Mutating a nanobody against a pyridoxamine 5'-phosphate oxidase putative domain-containing protein

The starting design was a 119-residue nanobody lying across strands and loops of its target, a pyridoxamine 5'-phosphate oxidase putative domain-containing protein. All structures and outcomes here were computed rather than measured, and real binding may differ.

Target sequence: MSLGDDKYLLLTTFRRNGTPVPTPVWAVRRGGTIYAWSAADAGKVKRIRNNADVTIAPCDFRGNPTGDSAPARAKVLDERASEEARHLIGRKYGLVGKITLLGSRIRRGRTGTVGIEITET

Starting nanobody: EVQLLESGGGEVQPGGSLRLSCAASGFTLSRYLMSWYRQAPGKQREWVSHIESRGRTGYAESVKGRFTISRDNAKNTLYLQMSSLRAEDTAVYYCARALEFDGTDLNVWGQGTLVTVKP

The two are predicted to dock like this:
């Protein structure tokens, strides 16, 4: 149960036709739950809303997998829960994370990004 | 360094079979999600099948039951066994090491192999 503790997570979501789309994300583990952060209009968010079944794997900063994938379910969080996820991301990734989160808030506003709750199945 | 090389394409009659191969070099194929795509003339490239690092597979509805993805880890090679081929399967077939980053497609692609199913 170490997925989400590594620096990066490779989150694979699926299009309606079954096409897999693996993307690296910033993620933080809290207890048995993983929280990730994404632009609200990102394709992965749309795909999760359509199909909550995903896979996750550890990866390096370039998205190269560093371990095996595992099945999971993902849920796009509401605004209050998303703010909490952004806070956790900011704490994990330090100054670079805080600058990135601030830059995104300036470009997109508070509601322009969302948190994603991921639980291994 | 990292390369994918497809082979096995050709002409077949409707109902025929072909096996495509994709030799990988510069990386361990079984660590990555690997996919087959195809592109017919004048059409967008479309996903056909994938295999995950743990061996789970997926197929486009149009090929399910007719195509089988597999790999040989000792040969570092991905395969697509195609059967019951139809005219609409005519396309250039590509293997890919799939990755998207921040909306940008960072897939590693092979050069493609042409499959022609005679009408």
């Amino acid at each position: 149960m170490s997925l989400g503790d590594d620096k990066y997570l490779l989150l694979t979501t699926f299009r309606r036709n079954g096409t897999p789309v693996p993307t690296p994300v910033w993620a933080v583990r809290r207890g048995g739950t993983i929280y990730a952060w994404s632009a609200a209009d990102a394709g992965k968010v749309k795909r999760i809303r359509n199909n909550a079944d995903v896979t996750i794997a550890p990866c390096d900063f370039r998205g190269n997998p560093t371990g095996d994938s595992a099945p999971a379910r993902a849920k796009v969080l509401d605004e209050r829960a998303s703010e909490e996820a952004r806070h956790l991301i900011g704490r994990k990734y330090g100054l670079v994370g805080k600058i990135t989160l601030l830059g995104s808030r300036i470009r997109r506003g508070r509601t322009g990004t969302v948190g994603i709750e991921i639980t291994e199945t | 360094e990292v390369q994918l090389l497809e082979s096995g394409g050709g002409e077949v009659q409707p109902g025929g079979s072909l096996r495509l191969s994709c030799a990988a070099s510069g990386f361990t194929l079984s660590r990555y999600l690997m996919s087959w795509y195809r592109q017919a003339p004048g059409k967008q490239r479309e996903w056909v099948s994938h295999i995950e690092s743990r061996g789970r597979t997926g197929y486009a509805e149009s090929v399910k039951g007719r195509f089988t993805i597999s790999r040989d880890n000792a040969k570092n090679t991905l395969y697509l066994q195609m059967s019951s081929l139809r005219a609409e399967d005519t396309a250039v077939y590509y293997c890919a090491r799939a990755l998207e980053f921040d909306g940008t497609d960072l897939n590693v692609w092979g050069q493609g192999t042409l499959v022609t199913v005679k009408p």

Residues are numbered sequentially along each chain, not by an antibody scheme. The binder's framework Trp47 covered target residues Asn17 to Pro20, while its Leu33, His50, Ala98 and Phe101 met the target's Pro20, Pro22 and Pro24. In CDR3, Glu100 formed a backbone hydrogen bond with target Pro22 and a salt bridge with target Arg47. A second target patch, including Thr55, Asn64, Asp68 and Ser69, faced CDR1 and CDR2. Each mutant was made from, and compared with, the best design so far, called the incumbent.

1. Ser53His/Arg54Lys made predicted affinity fall sharply. In CDR2, Ser53 had hydrogen-bonded to the backbone of target Ser69, and Arg54 had rested against target Asp68. The mutant could not be placed reliably, so neither mutation could be singled out.

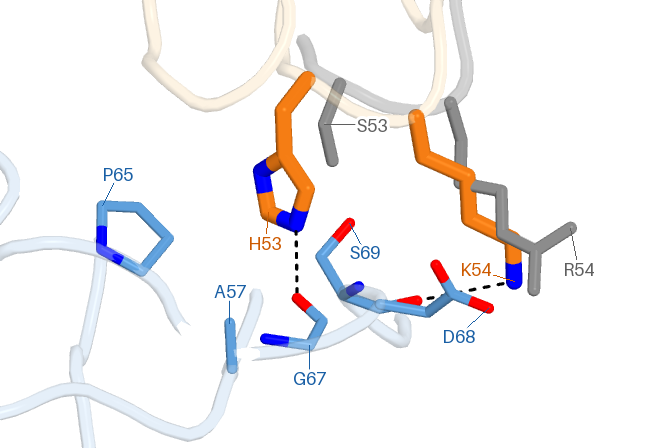
Ser53His/Arg54Lys near target Asp68 and Ser69, with old side chains gray, new ones orange and target residues blue. These views use one predicted model apiece and draw its polar contacts as dashes; the text counts only contacts that most of the models share.

2. Arg56Gln/Arg97Thr was a far poorer predicted binder. Arg56 in CDR2 had only grazed target Thr55 and Pro71, and Arg97 in CDR3 target Asn64. Such slight contacts did not explain why the mutant lacked a dependable pose.

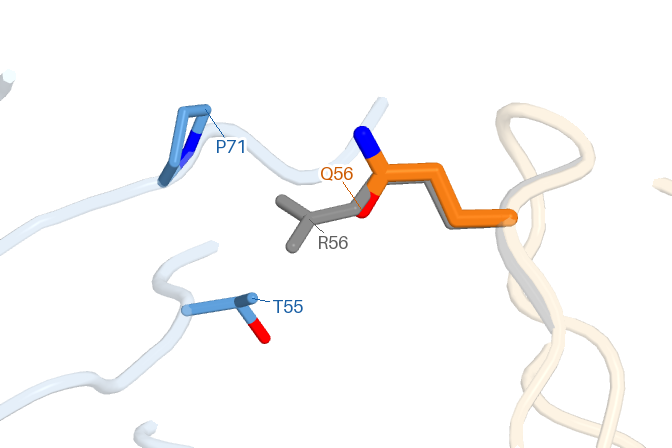
Arg56Gln, overlaid on the earlier design's pose, near target Thr55 and Pro71.

3. With His50Met, computed binding went down steeply. His50 in CDR2 had lain against target Pro20, and no convincing complex emerged without it. A flexible methionine may be a poor substitute for a flat ring beside proline.

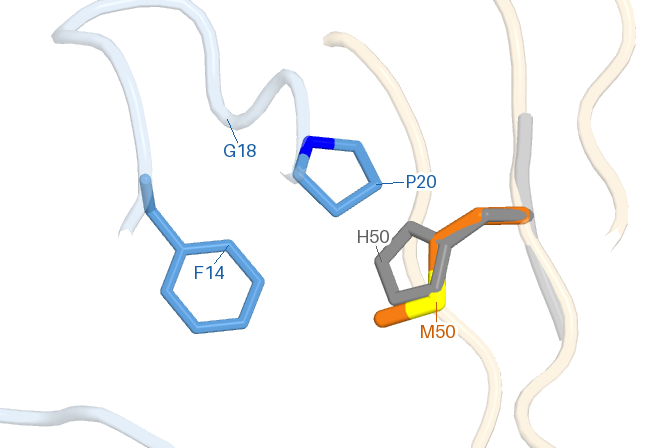
His50Met near target Phe14, Gly18 and Pro20.

4. Predicted affinity rose with Ser53Asn/Ala98Val, which became the incumbent. Asn53 kept the hydrogen bond to the backbone of target Ser69 and added bonds to that residue's side chain and the target's Gly67 backbone. Val98, like alanine, sat against target Pro22. The amide's longer reach plausibly helped, although valine's extra bulk may also have contributed.

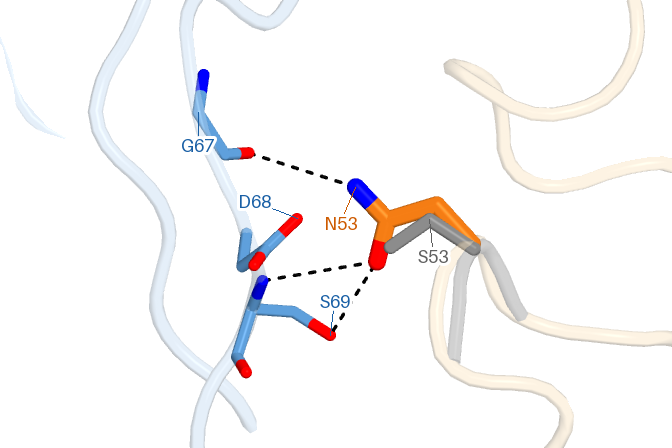
Ser53Asn beside target Gly67, Asp68 and Ser69.

5. Tyr32His/Asn53His reduced predicted binding. In CDR1, His32 still touched target Asn64 but lost tyrosine's hydrogen bond to it and the contact with target Pro65. His53 bonded to target Gly67 but merely leaned on Asp68 and Ser69. Lost hydrogen bonds at either site could account for the decline.

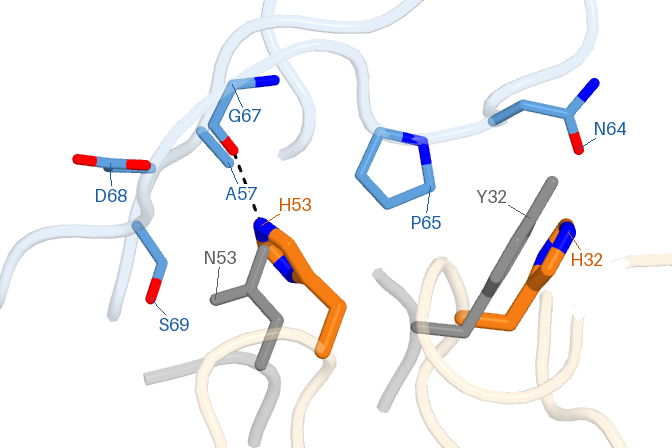
Tyr32His/Asn53His near target Asn64, Pro65, Gly67 and Ser69.

6. Arg31Leu/Val98Leu left predicted binding essentially unchanged and was not kept. Either side chain at CDR1 position 31 only brushed target Pro65. Leu98 reached target Pro20 as well as Pro22, and binder Asn53 gained contact with target Asp68, but the added contacts brought no net benefit.

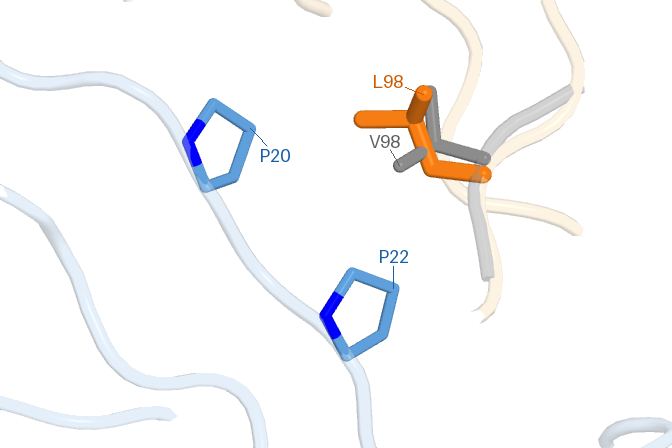
Val98Leu beside target Pro20 and Pro22.

7. Leu33Lys sent computed binding far down. Leu33 in CDR1 had made nonpolar contact with target Pro20, and the mutant's placement was uncertain. Burying a charge against the proline ring was probably costly.

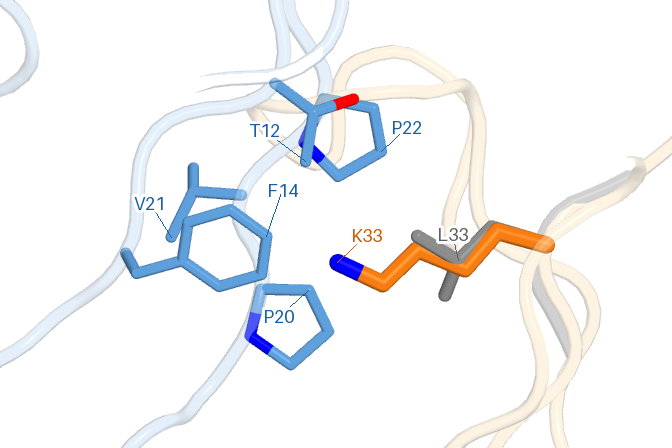
Leu33Lys, overlaid on the earlier design's pose, near target Phe14, Pro20 and Pro22.

8. Glu100Asp caused a large fall in predicted affinity. Binder Glu100 had lain along target Val21 and Thr23, its backbone bonded to Pro22. Aspartate preserved the charge yet gave no reliable pose, suggesting that length mattered, perhaps for reaching target Arg47.

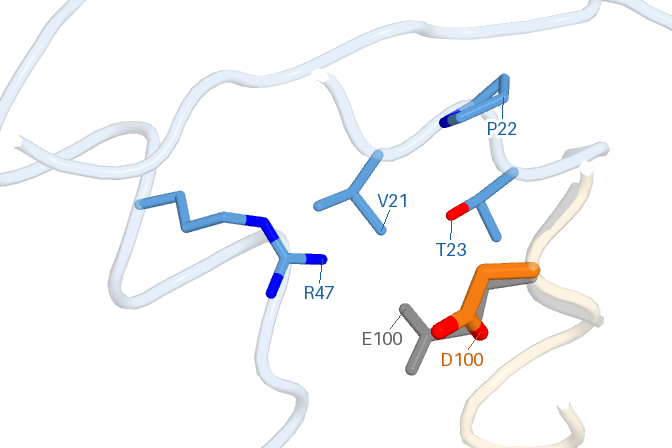
Glu100Asp near target Val21, Pro22, Thr23 and Arg47.

9. Arg54Ser was a much better predicted binder and became the incumbent. Arg54 had touched target Asp68 and Ser69, forming a salt bridge with the former. Ser54 instead hydrogen-bonded to Ser69, while binder Asn53 and Arg56 gained contacts with target Asp68 and Pro71, respectively. The small side chain apparently let CDR2 settle closer, outweighing the lost salt bridge.

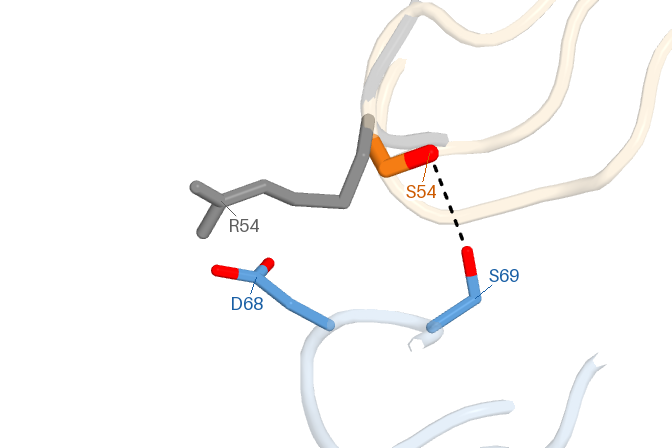
Arg54Ser beside target Asp68 and Ser69.

10. Glu52Ser/Ser54His greatly reduced predicted binding. In CDR2, Glu52 had hydrogen-bonded to target Thr55 and Ser69, and Ser54 to Ser69. With no trustworthy structure for the mutant, lost reach at position 52 and crowding at 54 both remained possible causes.

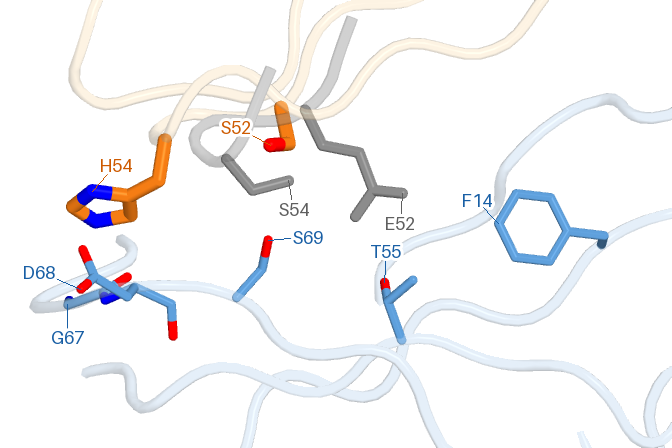
Glu52Ser/Ser54His near target Thr55, Asp68 and Ser69.

11. After Arg97Asn, predicted affinity fell markedly. Neither residue at this CDR3 position made a consistent target contact, so the interface offered no explanation. Arginine may have supported the loop's shape.

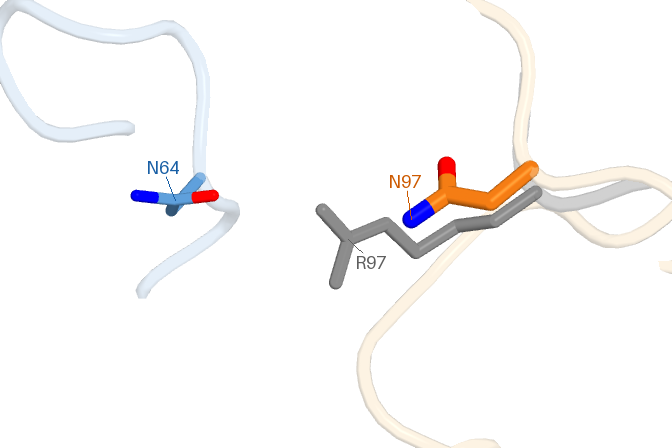
Arg97Asn with target Asn64.

12. Arg56Asp/Glu100Arg gave a much poorer predicted binder. Asp56 lost arginine's contact with target Pro71. Arg100 retained the backbone bond to target Pro22 and the contacts on either side, but brought positive charge close to target Arg15 and Arg47. Repulsion was a likely contributor, although the two mutations were not separated.

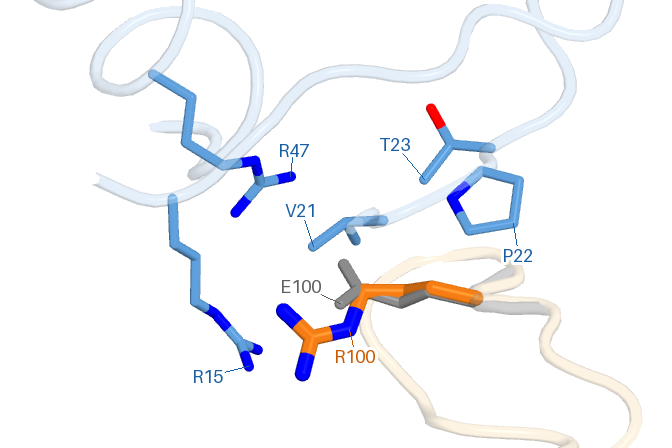
Glu100Arg near target Arg15, Pro22 and Arg47.

13. With His50Ile/Val98Phe, computed binding went down sharply. The original residues had met target Pro20 and Pro22, respectively, and the mutant found no well-defined position. Removing His50 had already been costly in mutant 3, so the effect of phenylalanine remained unclear.

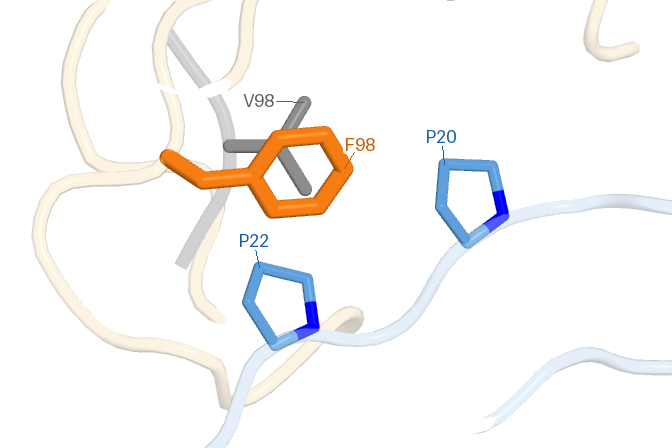
Val98Phe, overlaid on the earlier design's pose, beside target Pro20 and Pro22.

14. Arg31Leu/Glu52Thr strongly reduced predicted binding. Leu31 stayed at the fringe near target Pro65, while Thr52 lost glutamate's hydrogen bonds to target Thr55 and Ser69. Because Arg31Leu had been tolerated in mutant 6, the shorter side chain at position 52 was the likelier cause.

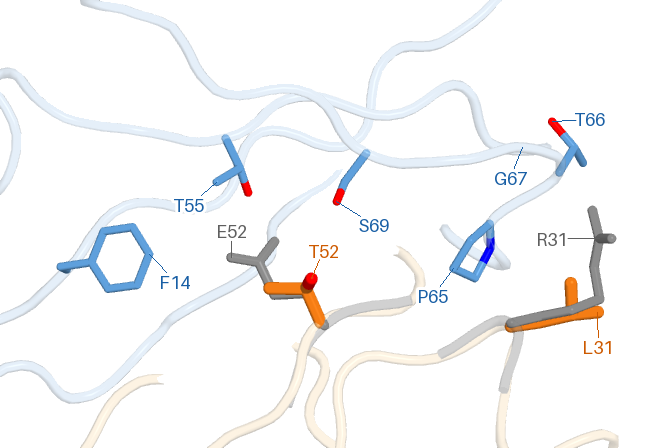
Arg31Leu/Glu52Thr near target Thr55, Pro65 and Ser69.

15. For Ser35Arg/Phe101Val, predicted affinity fell a long way. Ser35 in CDR1 had skimmed target Pro20, and Phe101 in CDR3 had rested on target Pro24. No credible pose remained, perhaps because arginine crowded the interface or valine could not replace the aromatic ring.

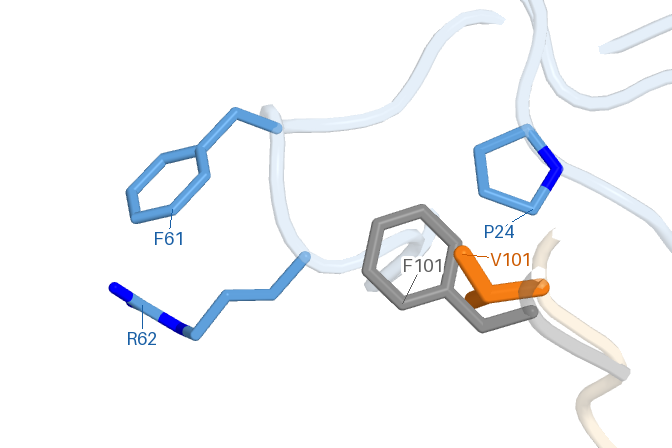
Phe101Val near target Pro24, Phe61 and Arg62.

16. Gly55Asp/Thr57Ile improved predicted binding and became the incumbent. Neither CDR2 position held a steady target contact before or after, although binder Ser54 now also nestled against target Ser69. The benefit may have been indirect, for instance through stiffening of the loop.

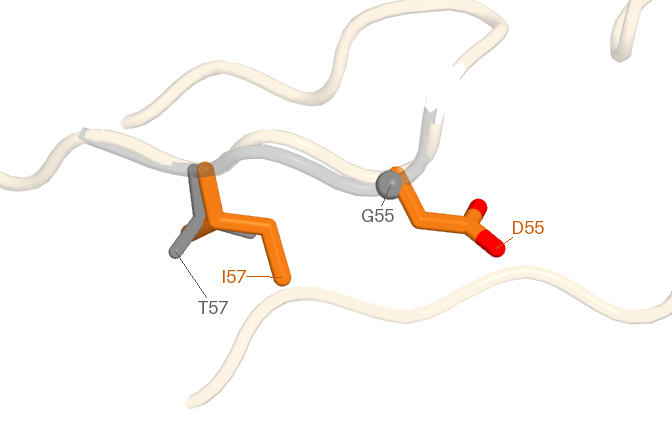
Gly55Asp/Thr57Ile, with no target residue close enough to be drawn.

17. Glu52Arg/Asn53Met was a far poorer predicted binder. Together, the replaced residues had hydrogen-bonded to target Thr55, Gly67 and Ser69. The mutant could not be positioned with confidence, plausibly because reversing one charge and removing the neighboring amide disrupted this network.

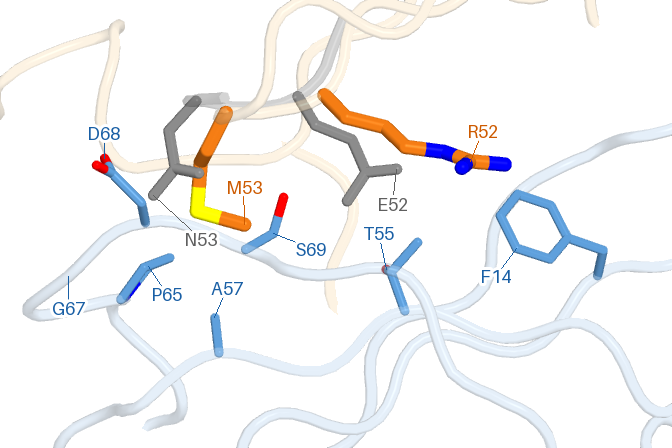
Glu52Arg/Asn53Met near target Thr55, Gly67 and Ser69.

The best design was mutant 16, carrying Ser53Asn/Arg54Ser/Gly55Asp/Thr57Ile/Ala98Val. It was a far better predicted binder than the starting design, and its interface was modelled with confidence.

Final nanobody: EVQLLESGGGEVQPGGSLRLSCAASGFTLSRYLMSWYRQAPGKQREWVSHIENSDRIGYAESVKGRFTISRDNAKNTLYLQMSSLRAEDTAVYYCARVLEFDGTDLNVWGQGTLVTVKP

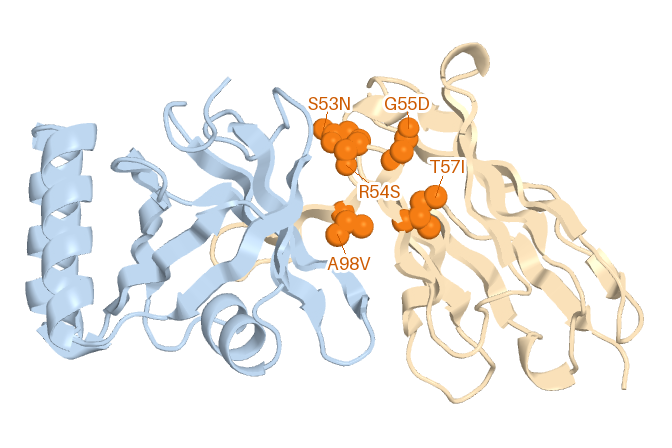
The final complex, with the target pale blue, the binder pale orange and side chains that differ from the start as orange spheres.

Along the target's proline-rich strand, the predictions favored rings and nonpolar side chains on the binder: Leu33, Trp47 and His50 around target Pro20, valine (or apparently leucine) at 98 against target Pro22, and Phe101 against target Pro24 and Arg62. Trp47 was never varied, and Phe101 never alone. Binder position 100 did best as glutamate, with the charge and length to pair with target Arg47.

At the second patch, the predictions favored hydrogen bonds: binder Tyr32 to target Asn64, and binder Glu52, Asn53 and Ser54 to the cluster of target Thr55, Gly67 and Ser69. A small polar residue at 54 gave the only gain traceable to a single mutation. Nearby, binder Arg56 met target Pro71, and binder Asp55 and Ile57 helped as a pair without steady contacts of their own.

The predictions argued against lysine at binder position 33, shortening Glu52 or Glu100, placing positive charge near target Arg15 and Arg47, and replacing His50 or Arg97 in the binder, even though Arg97 scarcely reached the target.